A nanobody against a DUF317 domain-containing protein

The surface that the nanobody covered on this DUF317 domain-containing protein combined a loop rich in aspartates, a stretch of strand bearing hydrophobic side chains, a proline-rich segment near the N-terminus and the helices near the C-terminus.

Target sequence: MNQCTAVALLPPPAYAVALADPGQSPEAGHVLCELGEGHAEDHAAMLWDQDGWPGSAVWVRWDAGDARLAPLPWCSVLDPRDADAACGLFAGHPAAHDWEVVDPTGAAITEELARLHPHLFR

Starting nanobody: QVQLVESGGGLVQPGGSLRLSCAASRSIISRFEVGWYRQAPGKERESVASHAPGMPPKYADSVKGRFTISRDNAKNTVYLQMNSLKPEDTAVYYCTTKKEFFPPRSWGQGTQVTVSS

Predicted complex (target, then binder):
């Protein structure tokens, strides 16, 4: 399943702004929605893992207008290829589990680089 | 919580080779930049190698041509092949994931690499 193509721009983190040299402007970050395509729910991208029970991460969630931060519990479904790993999305996420989601552009670039420079991918 | 477990370290003679493994407890390595870091006693932790999906790998100058990072997404594992090891490569090696602006948030126990005659 292809990855959703929605993108959000995020302001640079406060520490990056604080460390910028005078006259430099830290660039806004961008995130790509990490869900599989075809979902009706808000878009989502994981920003950082968060300690605590029951185990969660901070996600950015957005639609056409606004973005917000949301701590969400981890999905508990196990990867059928590796029973020691669980899905890397949030609990109750829409669409496919993350092992079934493919970024077709990133995959094409990786395939071409592996063909041209196989030693970089061993 | 995402756990990353390093393994494959050991004692090796100069010029030897080791292959480190970093296994993830979540199926995340296809989406995130993964990096190998090392810390020798009394020194700050330093970046050794990193790889972001869709990009060529990056290496510290001190390890270029000797170390190779790779991934196996089906096993949720990242590898570091270390060849032509030198005594200055002696350190605890850690792996972590990161997303662009956000530095690594947590470190595992690491795996000890000791290069000594």
């Amino acid at each position: 399943m292809n990855q959703c193509t929605a993108v959000a721009l995020l302001p640079p983190p406060a520490y990056a702004v604080a460390l910028a040299d005078p006259g430099q402007s830290p660039e806004a970050g961008h995130v790509l929605c990490e869900l599989g395509e075809g979902h009706a729910e808000d878009h989502a991208a994981m920003l950082w893992d968060q300690d605590g029970w029951p185990g969660s991460a901070v996600w950015v969630r957005w639609d056409a207008g606004d973005a917000r931060l949301a701590p969400l519990p981890w999905c508990s479904v196990l990867d059928p290829r590796d029973a020691d790993a669980a899905c890397g999305l949030f609990a109750g996420h829409p669409a496919a589990h993350d092992w079934e989601v493919v970024d077709p552009t990133g995959a094409a670039i990786t395939e071409e680089l592996a063909r041209l420079h196989p030693h970089l991918f061993r | 919580q995402v756990q990353l477990v390093e393994s494959g370290g050991g004692l090796v003679q100069p010029g030897g080779s080791l292959r480190l493994s970093c296994a993830a407890s979540r199926s995340i390595i296809s989406r995130f930049e993964v990096g190998w870091y090392r810390q020798a006693p009394g020194k700050e932790r330093e970046s050794v190698a990193s790889h972001a999906p869709g990009m060529p790998p990056k290496y510290a100058d001190s390890v270029k041509g000797r170390f190779t990072i790779s991934r196996d997404n089906a096993k949720n594992t990242v590898y570091l092949q270390m060849n032509s090891l030198k005594p200055e490569d002696t350190a605890v090696y850690y792996c972590t994931t990161k997303k662009e602006f956000f530095p690594p948030r947590s470190w595992g126990q690491g795996t000890q690499v000791t290069v000594s005659s």

Residues are numbered sequentially along each chain, without an antibody scheme. Every structure here came from a model, and every outcome was computed from those structures rather than measured.

At the start, the binder's CDR1 lay along the target's loop around Ala86 and reached its acidic Glu34 and Asp98. CDR2 met target Thr110 and Leu120, while CDR3 lay against target Pro13, Tyr15 and Trp48. Each trial altered the current lead, initially this starting design, and was compared with it.

Under Gly54→Phe, in CDR2, predicted binding was essentially unaffected. The glycine's backbone hydrogen bond to target Thr110 gave way to ring contacts with target Asp103 and Gly106, and binder Pro56 gained contact with target Phe121. Gains and losses may have cancelled, and the change was not kept.

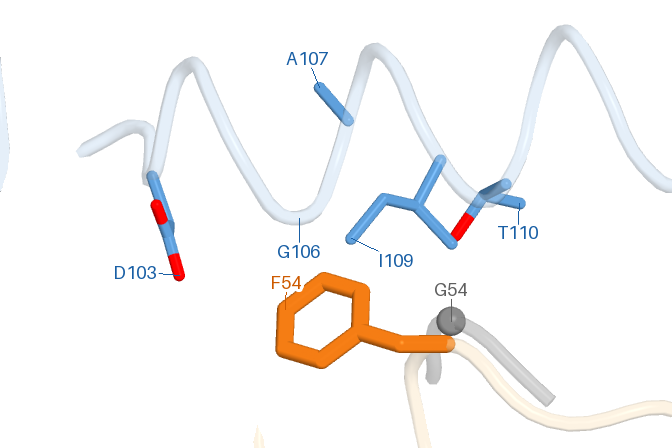
Gly54→Phe near target Asp103, Gly106 and Thr110, with the old side chain gray, the new one orange and target residues blue. Throughout, dashed lines are the polar contacts of just the one model drawn; some don't hold up in repeat predictions, and the text doesn't count them.

Once Arg26→Val + Ser27→Asp + Phe102→Gln + Arg105→Lys were made, binding was expected to fall sharply. No reliable bound structure emerged. In the lead, the two CDR1 residues had hydrogen-bonded to the target's loop, and the two CDR3 residues had rested on target Trp48. Aspartate beside target Asp98 might be repelled, but no single change could be blamed.

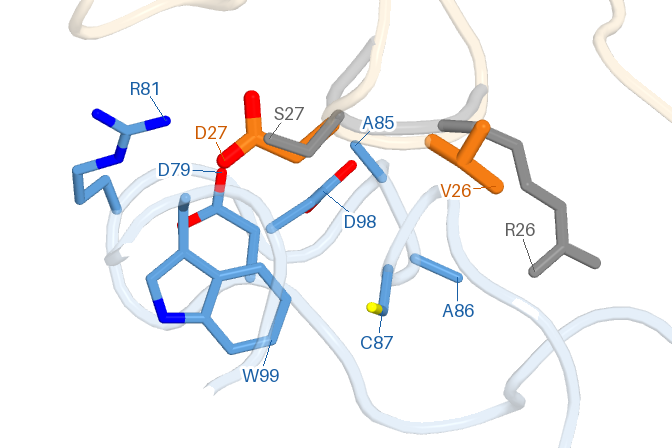
Arg26→Val and Ser27→Asp laid onto the earlier pose, near target Ala86, Cys87 and Asp98.

For the Ser27→Tyr variant, predicted affinity declined steeply. The serine had made a backbone hydrogen bond with target Ala86 and another hydrogen bond to target Asp98, whereas the variant could not be placed with confidence. This closely bonded spot probably had no room for an aromatic ring.

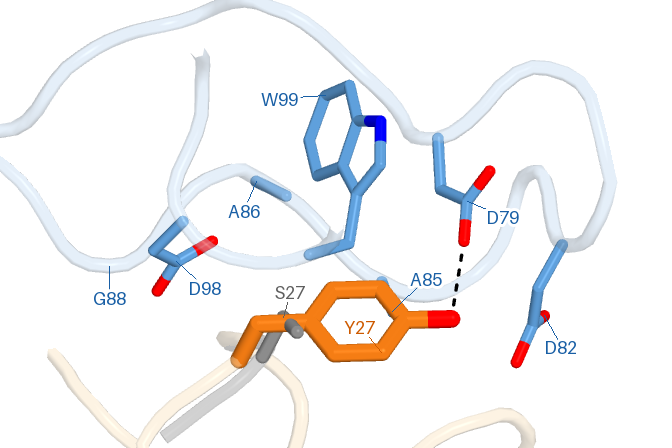
Ser27→Tyr near target Ala86, Asp98 and Trp99.

With Arg26→Lys, the modelled interaction was reinforced, and this variant became the current lead. Arginine had touched target Trp74, Ala86 and Gly88 and hydrogen-bonded to the backbone of target Cys75 and Cys87. Lysine kept only Trp74, which binder Ile28 now also touched, and binder Glu100 gained target Gly29. Since position 26 itself lost contacts, the benefit had no obvious explanation.

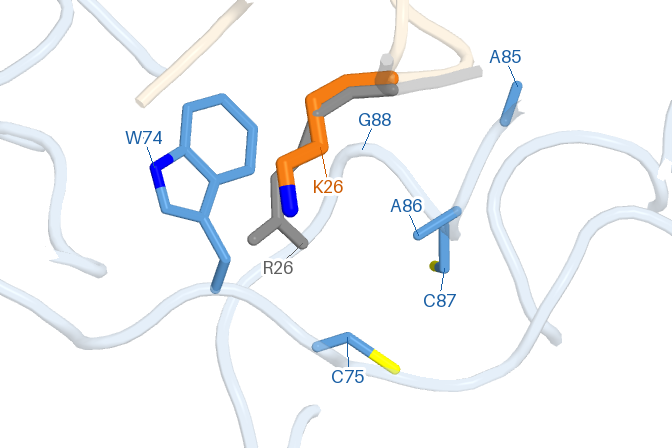
Arg26→Lys near target Trp74, Cys75 and Cys87.

Lys26→Leu + Ser27→Asp + Lys99→Gly + Phe101→Tyr was predicted to be highly detrimental to binding. The model found no convincing arrangement for the complex. Besides altering CDR1, the set removed the side chain of binder Lys99, which had formed a salt bridge with target Glu34, and added a hydroxyl to a ring lying on target Leu10 and Pro13. Any of these could have contributed.

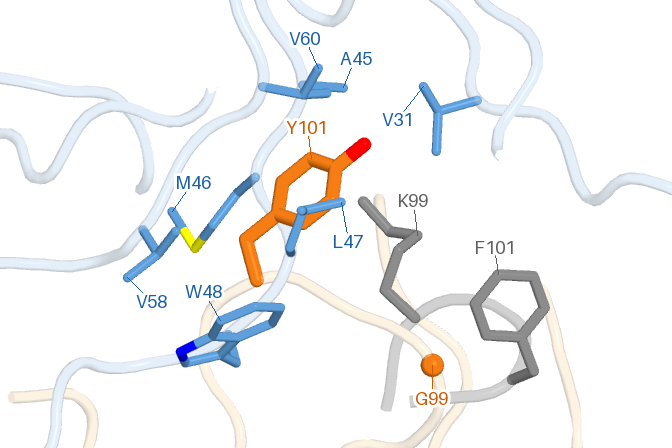
Phe101→Tyr and Lys99→Gly laid onto the earlier pose, near target Val31, Met46 and Leu47.

In the Lys26 binder, Gly54→Phe did not appreciably alter predicted binding. Here the glycine only grazed target Ile109, and the ring settled on target Gly106 and Ala107, while binder Glu100 lost target Gly29. The added contact brought no net benefit, so the lead stood.

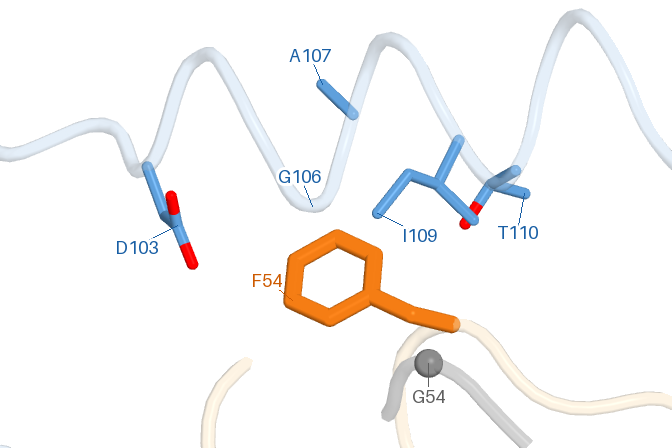
Gly54→Phe near target Gly106, Ala107 and Ile109.

Under Ser27→Ala + Phe32→Tyr + Glu100→Leu + Phe101→Leu, computed binding was far worse. No dependable complex was obtained. In the lead, Ser27 and Glu100 had hydrogen-bonded to target Asp98 and the backbone of target His30, while Phe32 and Phe101 covered target Met46 and Pro13, respectively. Losing the polar side chains may have mattered, but the effects could not be separated.

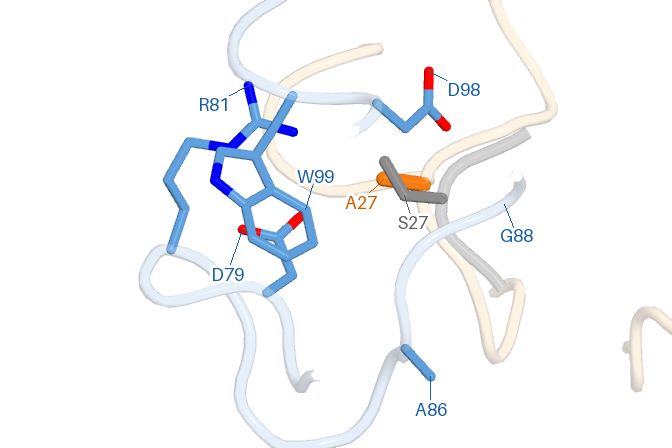
Ser27→Ala laid onto the earlier pose, near target Ala86 and Asp98.

Once Arg31→Lys + Gly54→Ala + Arg105→Lys + Ser106→Thr were introduced, binding was expected to drop far below the lead's. The binder's placement became uncertain. Arg31 had formed salt bridges with target Glu34 and Asp98 and a hydrogen bond to the backbone of target Gly88. Lysine keeps the charge but lacks the broad guanidinium group that can serve several partners, making it a plausible, unproven culprit.

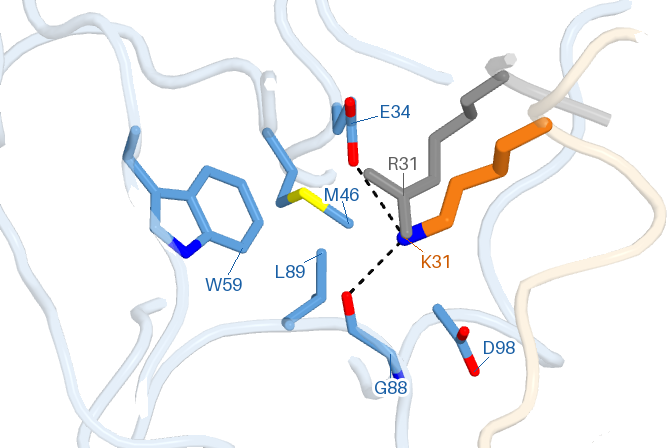
Arg31→Lys near target Glu34, Gly88 and Asp98.

For Lys26→Leu alone, predicted affinity declined heavily. Lysine had lain against target Trp74, and with leucine there was no trustworthy bound structure. Because both arginine and lysine were accommodated, the site seemed to need a long, positively charged side chain, which suits a tryptophan ring beside an acidic loop.

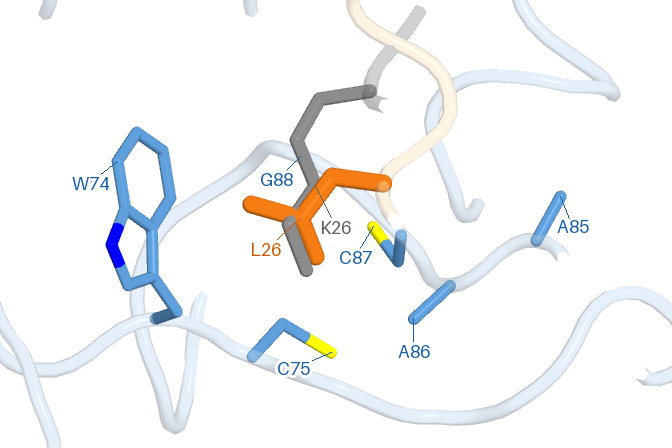
Lys26→Leu near target Trp74, Ala86 and Gly88.

With Lys26→Arg + Pro53→Ile + Tyr59→Trp + Phe101→Trp, the predicted interaction was strengthened, and all four were carried forward. Arg26 recovered its hydrogen bonds to the target's loop. Positions 53 and 59 had lacked steady contacts, but Ile53 now touched target Gly106, and binder Trp59 met target Phe121 and Arg122 while hydrogen-bonding to the backbone of target Leu120. Trp101 spread across target Pro12, Pro13 and Glu27 to Gly29. The wider coverage may have helped, though the credit belonged to the set.

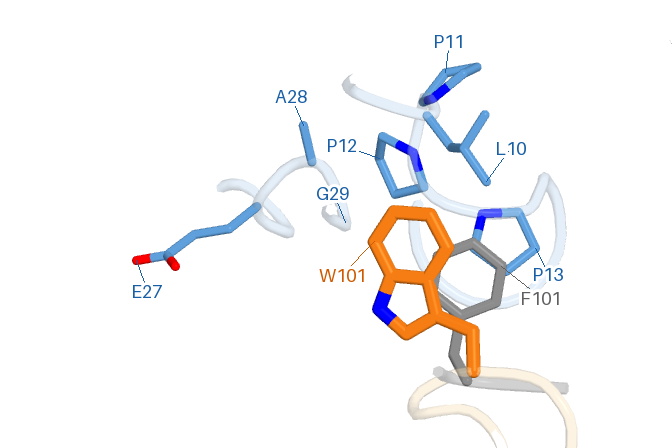
Phe101→Trp near target Pro12, Pro13, Glu27 and Gly29.

On this lead, Gly54→Phe was predicted to be detrimental to binding and was dropped. The ring again traded the hydrogen bond to target Thr110 for contacts with target Asp103 and Gly106, but now binder Ile53 lost its hold on Gly106. Competition between the two bulky neighbours could explain why a previously neutral change carried a cost.

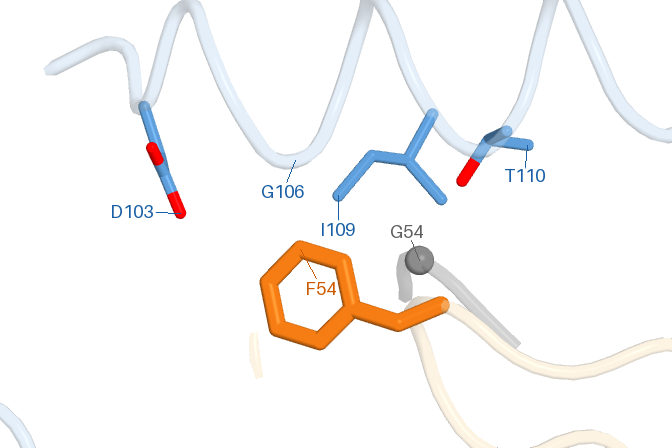
Gly54→Phe near target Asp103, Gly106 and Thr110.

In this binder, Trp101→Asn left predicted binding about level, and tryptophan was retained. Asparagine only brushed target Ala28 and Gly29, while binder Phe102 exchanged target Leu47 and Trp48 for target Pro12. That shift may have compensated, but the tryptophan's broad footprint appeared dispensable.

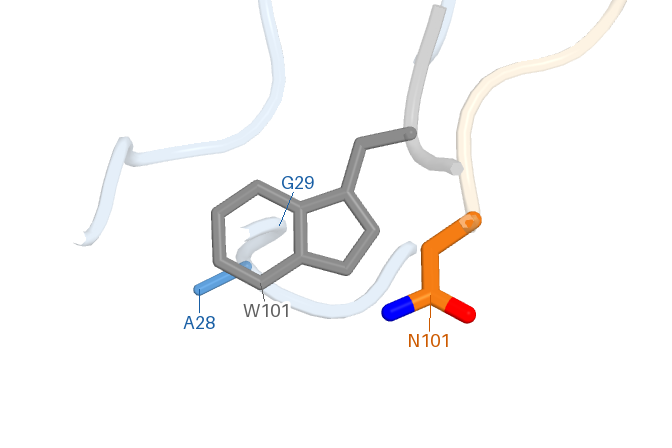
Trp101→Asn near target Ala28 and Gly29, with the old binder laid onto the new pose.

Under Phe102→Leu, predicted binding was better, making this the current lead. Phenylalanine had rested on target Leu47 and Trp48, whereas leucine spanned target Pro13 and Trp48. The backbone of binder Pro103 gained a hydrogen bond to target Tyr15, although binder Trp59 and Lys99 each lost one to the target's backbone. The smaller hydrophobic side chain perhaps let CDR3 seat more comfortably.

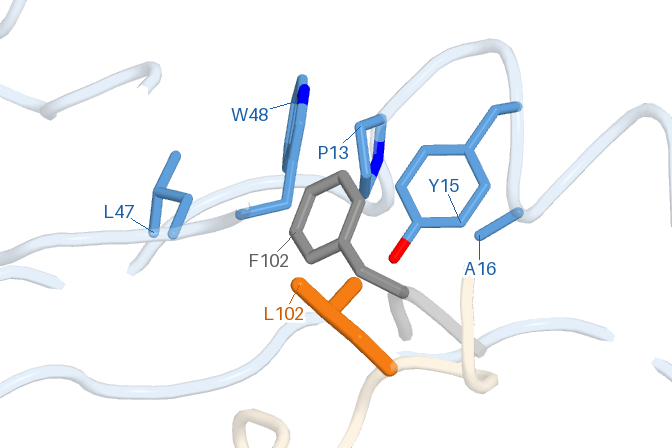
Phe102→Leu near target Pro13, Tyr15, Leu47 and Trp48.

Once Met55→Tyr was made, binding was expected to stay level with the lead, which was kept. Methionine had skimmed target Leu113 and Phe121, and tyrosine skimmed target Thr110 and Leu113, while binder Leu102 lost target Trp48. Position 55 seemed too peripheral for a ring to add much.

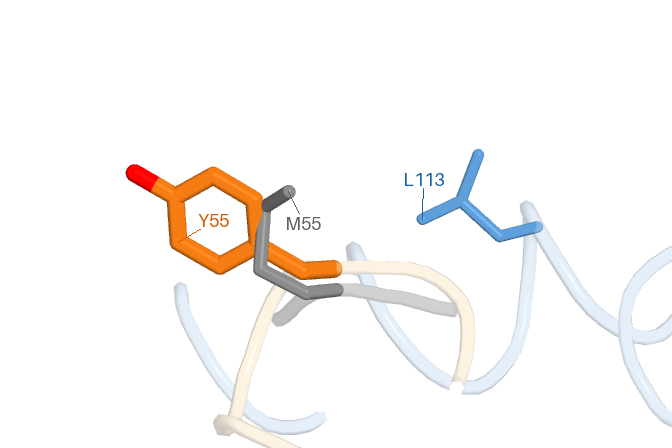
Met55→Tyr near target Leu113.

For Arg26→Tyr + Ile28→Thr + Arg31→Tyr + Gly54→Ala, predicted affinity fell a long way. The complex could not be modelled with confidence. Both CDR1 arginines were gone, along with the isoleucine that had touched target Gly88. Tyrosine cannot form salt bridges with target Glu34 and Asp98, so lost charge was a likely factor, though it was not isolated.

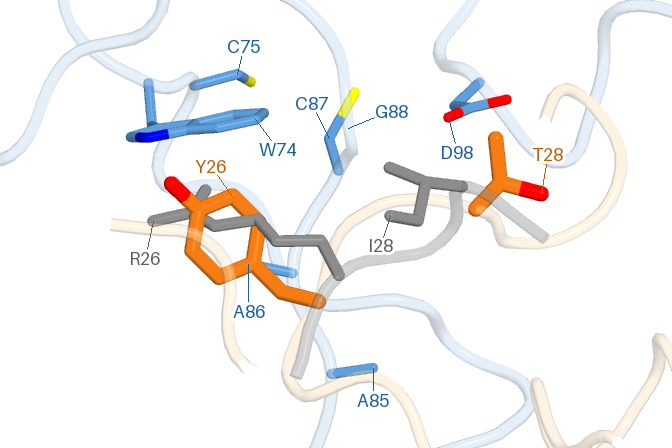
Arg26→Tyr and Ile28→Thr laid onto the earlier pose, near target Trp74, Ala86 and Gly88.

With Arg105→Gln, the modelled interaction was undermined, so arginine stayed. It had lain against target Tyr15 and Trp48, but glutamine reached only Trp48, and binder Pro103 also lost its packing and hydrogen bond with Tyr15. Arginine's length and flat, charged tip suit aromatic rings and may have steadied this part of CDR3.

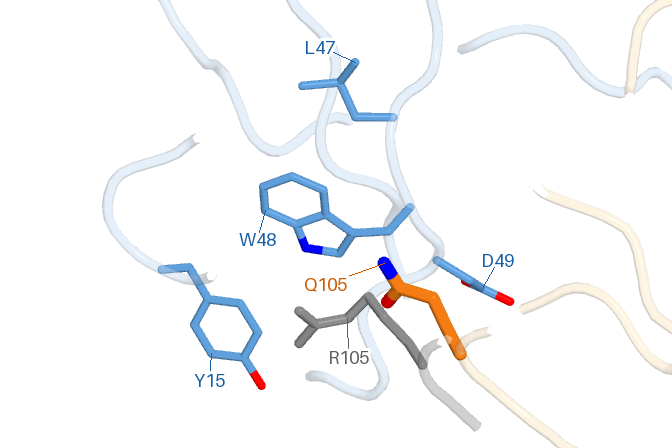
Arg105→Gln near target Tyr15 and Trp48.

Ile53→Thr was predicted to be neutral for binding and was not adopted. Isoleucine's contact with target Gly106 became a light touch on target Gly106 and Thr110, while binder Trp59 regained its hydrogen bond to target Leu120. A hydrophobic side chain did not appear essential here.

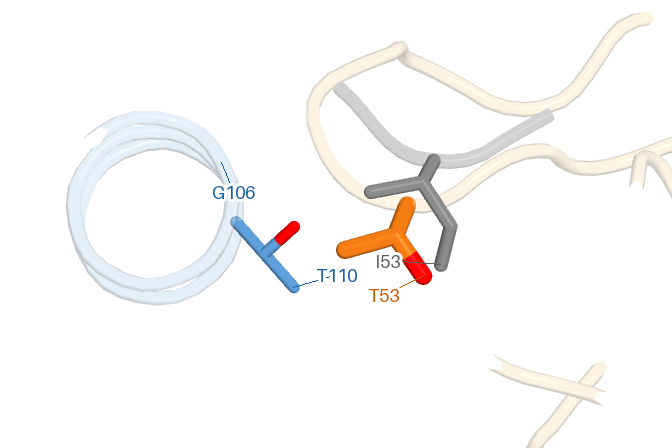
Ile53→Thr near target Gly106 and Thr110.

In this binder, Phe32→Leu made little difference to predicted binding, and the lead was unchanged. Both side chains sat on target Met46, suggesting that this contact did not require an aromatic ring.

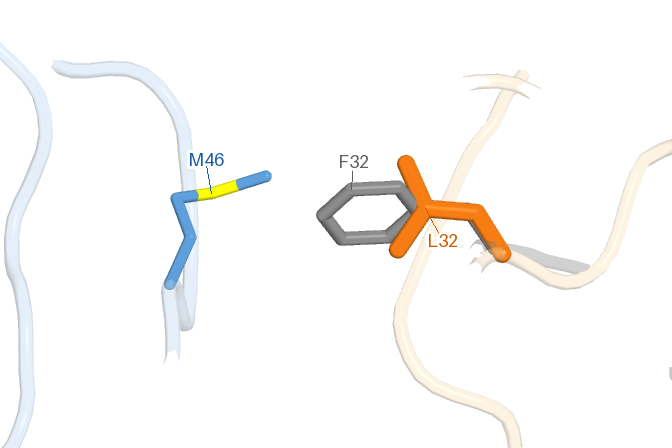
Phe32→Leu near target Met46.

The best design overall carried Pro53→Ile + Tyr59→Trp + Phe101→Trp + Phe102→Leu, with position 26 back at arginine. Its interface was modelled with confidence, and it was predicted to bind far better than the start.

Final nanobody: QVQLVESGGGLVQPGGSLRLSCAASRSIISRFEVGWYRQAPGKERESVASHAIGMPPKWADSVKGRFTISRDNAKNTVYLQMNSLKPEDTAVYYCTTKKEWLPPRSWGQGTQVTVSS

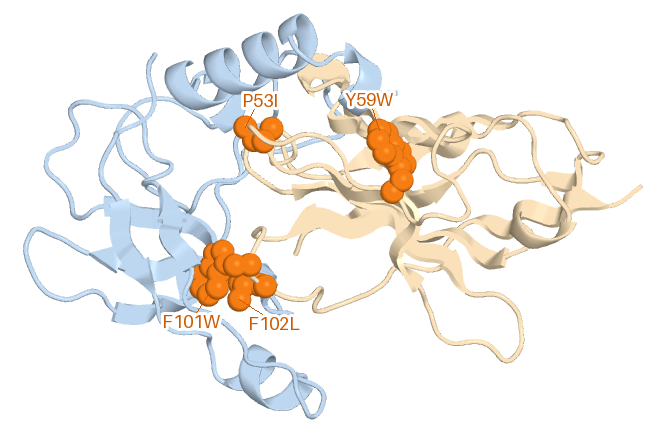
The final complex, with the target pale blue, the binder pale orange and side chains that differ from the start as orange spheres.

The predictions favored a CDR1 with arginine or lysine at 26 against target Trp74 and a small serine at 27 beside target Ala86 and Asp98. Leucine at 26 and tyrosine at 27 were each very costly alone. Every lead also kept binder Arg31 and Lys99 paired with target Glu34, although neither was tested singly.

In CDR3, they favored leucine at 102 between target Pro13 and Trp48, and arginine rather than glutamine at 105 against target Tyr15 and Trp48. In CDR2, they favored glycine over phenylalanine at 54 once Ile53 was present, and binder Trp59 reached the target's C-terminus as part of a beneficial set. Binder positions 32, 53, 55 and 101 tolerated the single changes tried, making them safer places to explore than the charged and hydrogen-bonded residues of CDR1.